The binder covers two regions of its target, a DUF4468 domain-containing protein from Prevotellaceae: a largely hydrophobic N-terminal stretch with the charged segment that follows it, and a patch near the C-terminus where aromatic rings lie among charged side chains. The starting design is a 93-residue minibinder with three helices. All structures and binding outcomes here come from computation, and none has been measured.

Target sequence: MRLILAVFISFLPIFMHAQSEWEKPKVSDSEVIQEKKAKPNPDAKYLEGAVPEVNGKVEWKLDLDVPGKSANEIYDIMLKFFTELTEGENQLEGSCVTLVNKSEHVVVANVKEWLVFTDKFLSLDRTKFYYTLIAYCSDNKLTVTMNRISYRYEDGRVKNGGYLYKAEEWISDEYAMNRKKTKLYRGSAKFRRKTIDRKDDLFSSIKTAVLK

Starting design: QDPFTKVYKALLKAHKELEKELPKKERKKLEENEEDFREQYNEIAYEEQKYKNLSKKEEEKFAKKFAKLFAKQAIILEKIEEKNEKRKKKKKK

Predicted complex (target, then binder):
């Protein structure tokens, strides 16, 4: 009974929205689930493990050997990179380098940008995309983390300021894929795909910048 | 935090806790129920996303769809929990 009581308390906000026409649904003790044949999956690169978690938080990490560069040199490159990134064309107000520590060779950027799903004539679908980049620079070595990932989607809608999603509750393996991990759910799939693709592009650009 | 996401998380947590208490034979049915619940939730969320502007009428429509799904799932879990509690009482005797 404790499990069901906790669920009923959680229903209160929903019942406020739906109280006028709510009826008790009919309940079946079993539901037939069709056995699915295995097919080539075009989303294979986005399936289980593509969104790593550290201590329950979504986090990507780039560990890169940078031979021949000092911590100071790598720090200067990364400060320039994060500054240019956060001042770029697709960046939102408040996207910036938020902390610099030259003595420890650490740079932090809070990035706020558009993540574009579709940009065609008469069809623009995009989300505000928020994340934190941290560069840890050492002699011959760079570590970059990308975490604190969230989205504000369709915030022009009248009542609620849009949909607020945290990566841990939206694009993670637990929430974005079925139990068998064979497919992506359609609602979050575009967010998962484009976030992974953006991370790959960012890390590739960082590698190019520091390995010149 | 989105209230529908909050209830969804709570039902998934309740499902996980109930799964731990069931005998192995009953766990397969509960796993299939979770899969179906997750499919239905995500289809409703996808349908809602297709609207760039939700009218009050449309907001109420989707709220009812979520509420009906959540109520059905809560009832299913309650029935399973009640059956399991009766089974545990028989074993204690």
């Amino acid at each position: 009974m404790r499990l069901i009581l906790a669920v009923f308390i959680s229903f209160l906000p929903i019942f406020m929205h739906a109280q006028s026409e709510w009826e008790k649904p009919k309940v079946s003790d079993s539901e037939v689930i069709q056995e699915k044949k295995a097919k080539p999956n075009p989303d294979a690169k986005y399936l289980e493990g593509a969104v790593p978690e550290v201590n329950g938080k979504v986090e990507w990490k780039l560990d890169l050997d940078v031979p021949g560069k000092s911590a100071n040199e790598i720090y200067d490159i990364m400060l320039k990179f994060f500054t240019e990134l956060t001042e770029g064309e697709n960046q939102l107000e408040g996207s910036c380098v938020t902390l610099v520590n030259k003595s420890e060779h650490v740079v932090v950027a809070n990035v706020k940008e558009w993540l574009v799903f579709t940009d065609k004539f008469l069809s623009l679908d995009r989300t505000k995309f928020y994340y934190t980049l941290i560069a840890y620079c050492s002699d011959n070595k760079l570590t970059v983390t990308m975490n604190r990932i969230s989205y504000r989607y369709e915030d022009g809608r009248v009542k609620n300021g849009g949909y607020l999603y945290k990566a841990e509750e939206w694009i993670s393996d637990e929430y974005a894929m079925n139990r068998k991990k064979t497919k992506l759910y359609r609602g979050s799939a575009k967010f998962r795909r484009k976030t992974i693709d953006r991370k790959d592009d960012l890390f590739s650009s960082i590698k190019t910048a520091v390995l010149k | 935090q989105d209230p529908f996401t909050k209830v969804y998380k709570a039902l998934l947590k309740a499902h996980k806790e109930l799964e731990k208490e069931l005998p192995k034979k009953e766990r397969k049915k509960l796993e299939e129920n979770e899969e179906d619940f997750r499919e239905q939730y995500n289809e409703i969320a996808y349908e809602e996303q297709k609207y760039k502007n939700l009218s009050k009428k449309e907001e109420e429509k989707f709220a009812k769809k979520f509420a009906k799904l959540f109520a059905k799932q809560a009832i299913i879990l309650e029935k399973i929990e009640e059956k399991n509690e009766k089974r545990k009482k028989k074993k204690k005797k």

Each trial makes its changes to the binder together, on the running best.

## Trial 1: Two loop positions and helix 3

K52->W + N53->Q + K72->H leaves computed binding about level, and the starting design stays. The tryptophan rests against target E154 and R157, which the lysine only grazed, while Q53 finds no lasting partner. H72 gives up a salt bridge to target E31 and contact with P25. Gains and losses may cancel in the shifted pose.

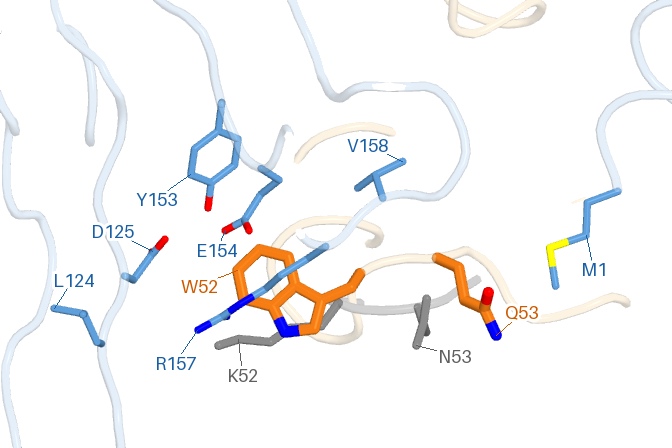
K52->W + N53->Q near target E154 and R157, with old side chains gray, new ones orange and target residues blue. In every panel, a dashed line is a polar contact in that particular model; the text goes by what most predictions agree on, which may be fewer bonds.

## Trial 2: Positions 14, 49 and 78

A14->E + Q49->E + E78->F ranks far worse, with no reliable placement of the binder. Binder Q49 had touched target Y153 and hydrogen-bonded to the G187 backbone. Glutamate cannot donate a hydrogen bond as an amide can, which may matter, though new charge near target L3 and V7 could also contribute.

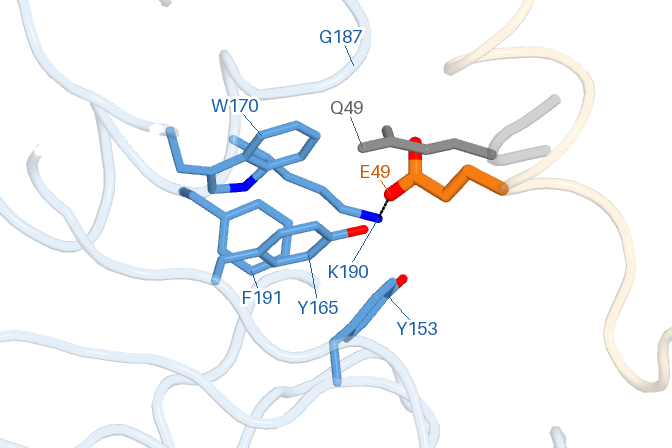
Q49->E beside target Y153, G187 and K190.

## Trial 3: Positions 4, 43 and 76

With F4->V + E43->K + I76->K, computed binding goes down sharply and the pose becomes uncertain. Binder F4 and I76 had lain against target I14 and V27. Lysine at 43 puts a like charge where glutamate paired with target R186, a plausible source of repulsion.

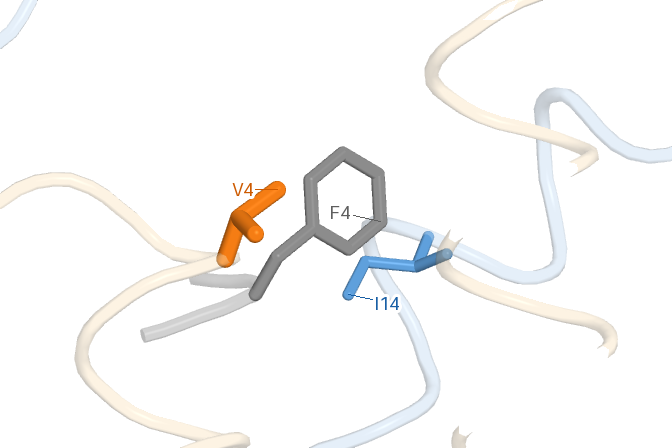
F4->V next to target I14.

## Trial 4: Positions 19, 35 and 54

E19->Y + E35->L + L54->V is predicted to diminish binding greatly, leaving no dependable pose. Both binder glutamates had engaged target R179, E19 through a salt bridge and E35 through its backbone. Removing both acids probably leaves this basic loop poorly matched.

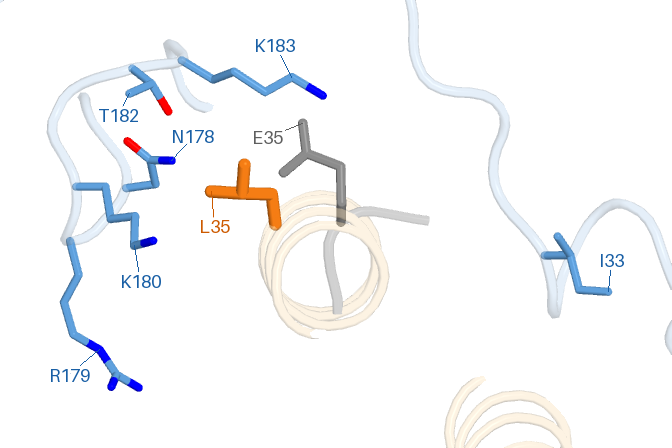
E35->L by target N178 and R179.

## Trial 5: Positions 1, 42 and 71

Q1->S + N42->H + A71->I ranks better and becomes the running best. Histidine keeps the asparagine's contact with target Y185 and adds packing and a backbone hydrogen bond at Y175; a polar ring seems suited to these tyrosines. As the pose shifts, I71 meets target L12, whereas alanine touched W22 and P25. S1 has no steady partner, and no single change can take the credit.

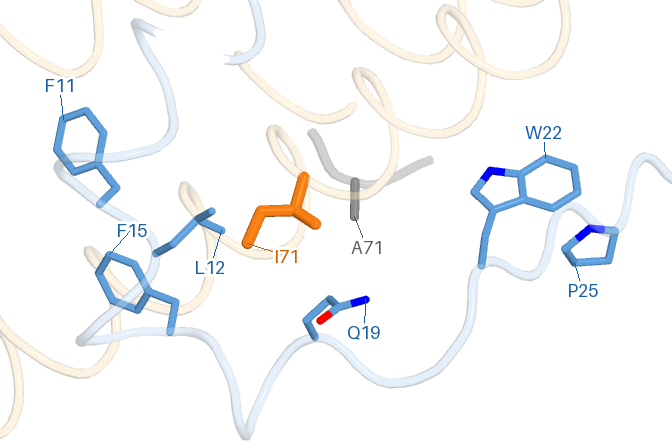
A71->I among target L12, W22 and P25.

## Trial 6: Positions 17, 45 and 67

The modelled interaction gets weaker with E17->I + A45->M + A67->T, so the changes are dropped. Binder I17 and M45 gain contacts with target L3 and W170, but T67 nearly loses the alanine's contact with target F15. The pose moves and binder Y41 leaves target Y175, so these losses may outweigh the added packing.

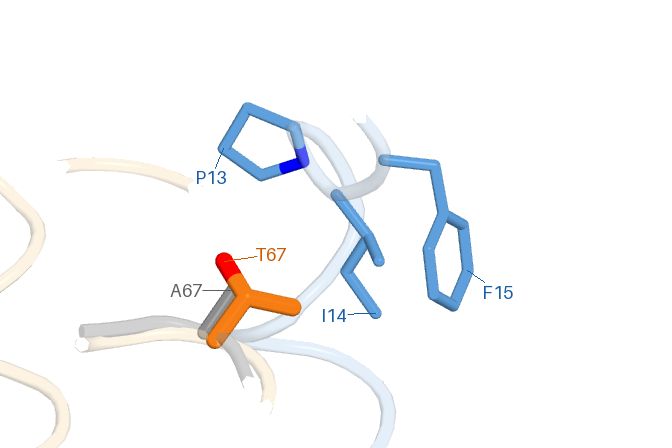
A67->T beside target F15.

## Trial 7: Positions 32, 43 and 70

E32->L + E43->D + F70->L sends computed binding far down, and no trustworthy pose emerges. Aspartate keeps the charge at 43 but may be too short to reach target R186. Binder E32 had no regular partner and F70 only brushed target F8, so contacts say little about those changes.

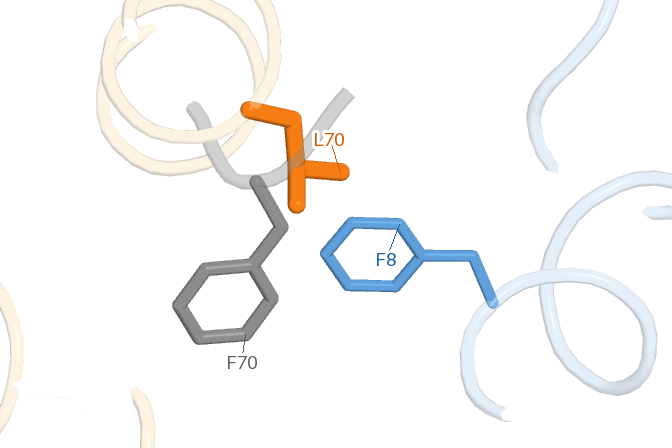
F70->L near target F8.

## Trial 8: Positions 46, 67 and 70

Y46->Q + A67->L + F70->D ranks much worse, without a settled pose. The binder loses the ring that covered target R186 and G187, and leucine may crowd target F15. Both replacements of binder F70 accompany steep declines despite its slight target contact, so it might support the binder's own fold.

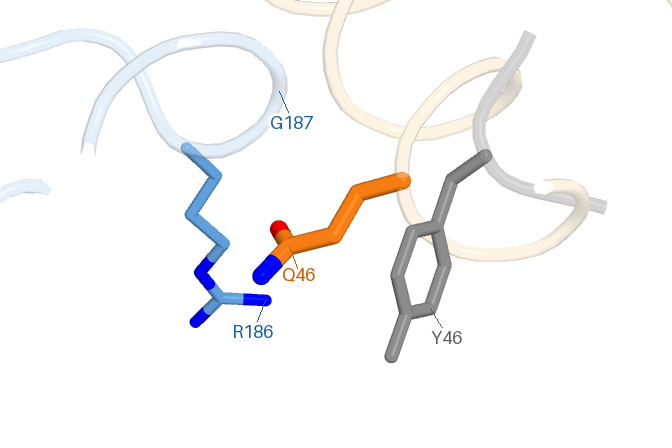
Y46->Q by target R186 and G187.

## Trial 9: Positions 35, 38 and 77

Under E35->W + R38->M + L77->F, the modelled interaction gets much weaker and the binder cannot be placed with confidence. Binder E35 had lain against target R179, while R38 hydrogen-bonded to the backbone of target E174 and M177. Methionine cannot supply those bonds, and tryptophan, like leucine earlier, removes the acid at 35.

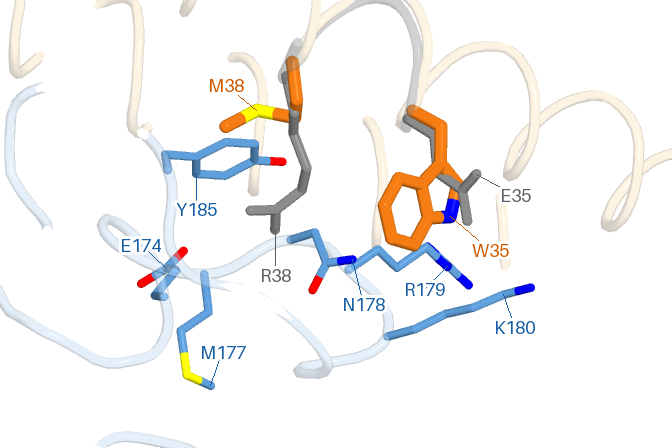
E35->W + R38->M near target E174, M177 and R179.

## Trial 10: Positions 8, 39 and 77

Y8->H + E39->M + L77->H is predicted to diminish binding heavily, and the pose is unresolved. Methionine cannot keep binder E39's salt bridge with target K183, and histidine offers target Y175 a smaller ring. Binder L77 had no lasting target contact, leaving its role unexplained.

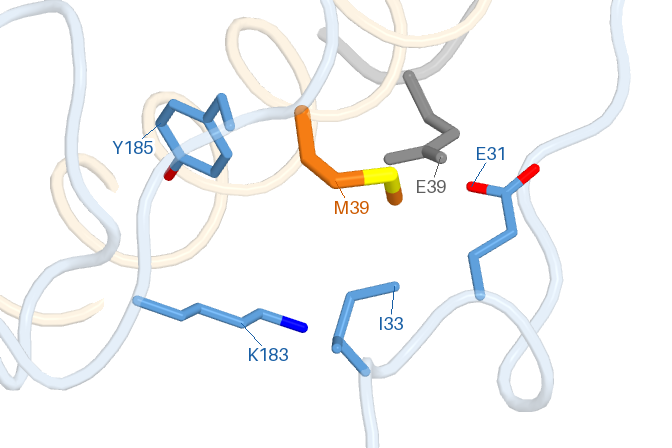
E39->M beside target K183 and Y185.

## Trial 11: Positions 38, 72 and 74

Computed binding goes down with R38->F + K72->G + A74->F, and the running best stands. Binder F38 lies against target Y175 and Y185, and F74 extends the alanine's contact with target F8 to I4 and V7. However, the arginine's backbone hydrogen bonds disappear, as does binder E19's salt bridge with target R179. Packing may not repay those losses, and glycine could loosen helix 3.

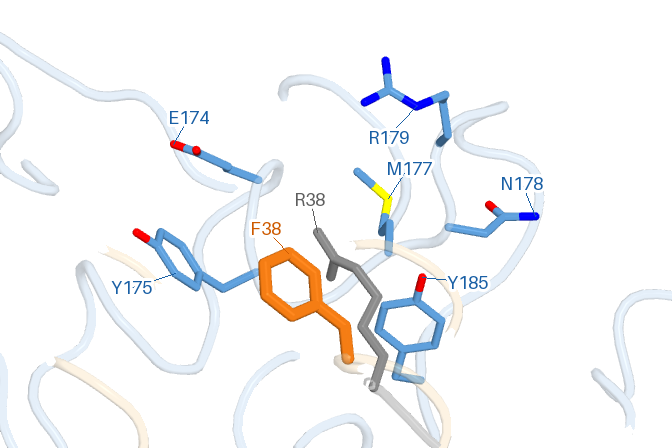
R38->F among target E174, Y175 and Y185.

## Trial 12: The start of helix 1

D2->Q + K9->L + L12->V is predicted to boost binding greatly, and all three changes carry forward. The old residues made little or no steady contact. Now binder Q2 hydrogen-bonds to the backbone of target G162 and touches Y163, L9 lies against target E169 and Y175, and V12 also meets Y175. Nonpolar cover for that ring is a likely contributor, though the pose also shifts and binder K16 gains a salt bridge to target E174.

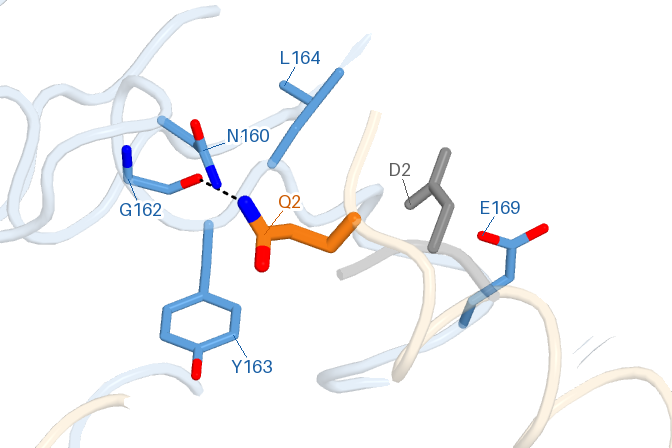
D2->Q near target G162 and Y163.

## Trial 13: Positions 5, 32 and 35

The modelled interaction gets stronger with T5->F + E32->D + E35->D, giving a new running best. Threonine only skimmed target Y165, whereas phenylalanine nestles against Y163, Y165, E169 and W170, a natural setting for a ring. Binder D35 keeps the acid and the hydrogen bond to target R179's backbone, adding one to Y185. D32 remains unpartnered. Both F5 and D35 may contribute.

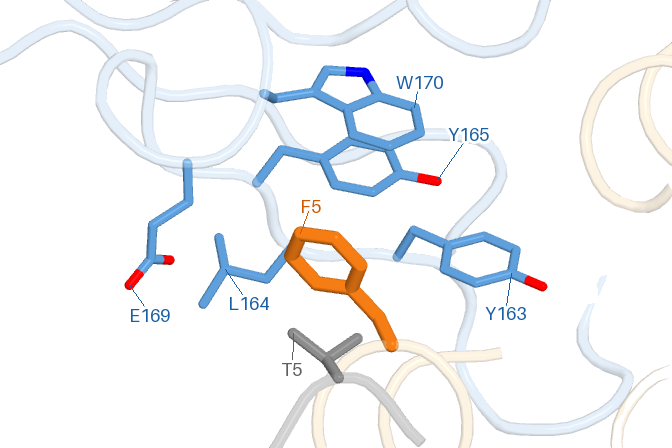
T5->F among target Y163, Y165, E169 and W170.

## Trial 14: Three sites on helix 2

K28->E + E31->L + A45->M ranks about the same and is not kept. Binder M45 reaches target Y163 and W170, and L31 touches target R179 as glutamate did. Binder E28 and D32 form salt bridges with that arginine while E19 and E34 lose theirs, suggesting a mere exchange of partners.

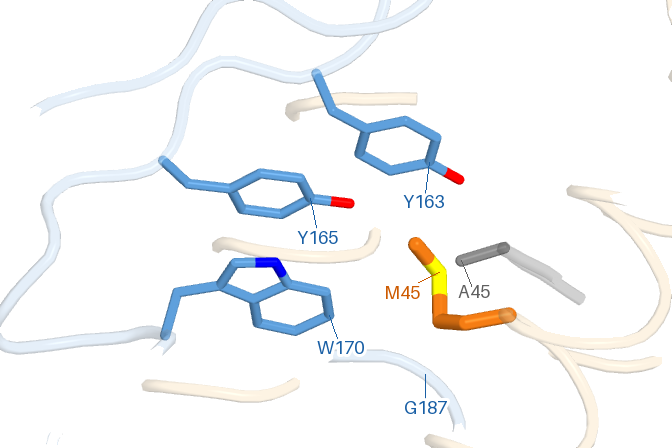
A45->M beside target Y163 and W170.

## Trial 15: Positions 39, 49 and 52

E39->D + Q49->N + K52->G ranks far worse and is set aside. Binder D39 loses the salt bridge with target K183 and most contact with Y185. N49 retains the bond to target G187's backbone but loses the one to K190. Although binder G52 gains a backbone hydrogen bond to target Y163, the shortened side chains probably lack the necessary reach in the shifted pose.

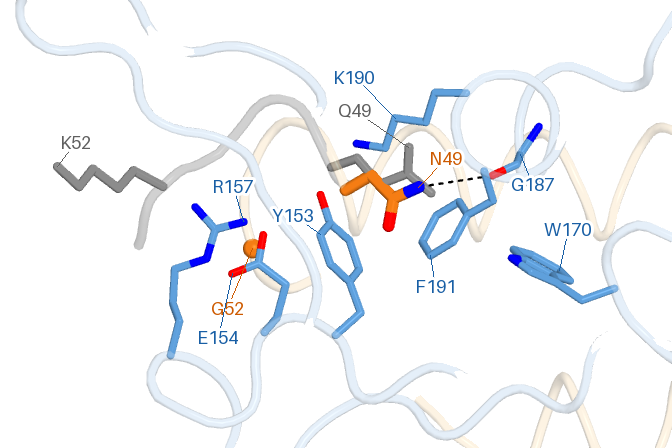
Q49->N + K52->G near target Y153, R157, G187 and K190.

## What the predictions favor

The overall best is the design from trial 13, which combines the changes of trials 5, 12 and 13. It ranks far better than the start, with a confidently predicted interface.

Final design: SQPFFKVYLALVKAHKELEKELPKKERKKLEDNEDDFREQYHEIAYEEQKYKNLSKKEEEKFAKKFAKLFIKQAIILEKIEEKNEKRKKKKKK

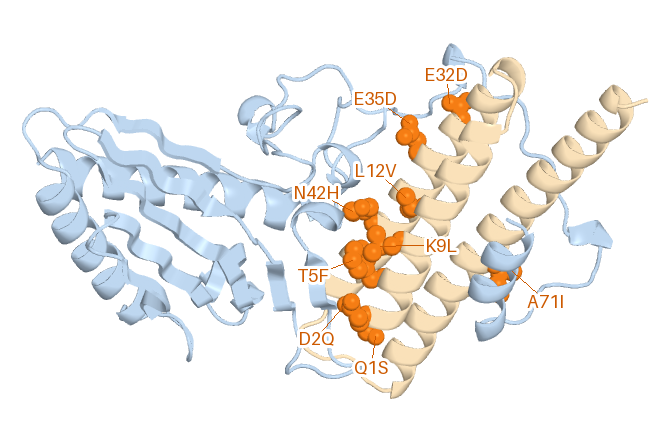
The final complex, with the target pale blue, the binder pale orange and side chains that differ from the start as orange spheres.

Because changes came in groups, the preference at each position is an inference. The predictions favor covering the target's aromatic patch: a binder ring at 5 against target Y163, Y165 and W170, aliphatic residues at 9 and 12 over target Y175, and histidine at 42 against target W170 and Y185. Around this, they favor hydrogen bonds to the target backbone from binder Q2, R38 and Q49, with binder Y46 resting on target R186.

They also favor binder acids facing the target's basic loop, with aspartate at 35 beside target R179 and full-length glutamates at 39 and 43 for target K183 and R186. They disfavor removing those charges, shortening binder residues 39, 43 or 49, and replacing binder R38 or F70. Extra hydrophobic contact, as at binder 45 or 74, brings no predicted gain in the combinations tried.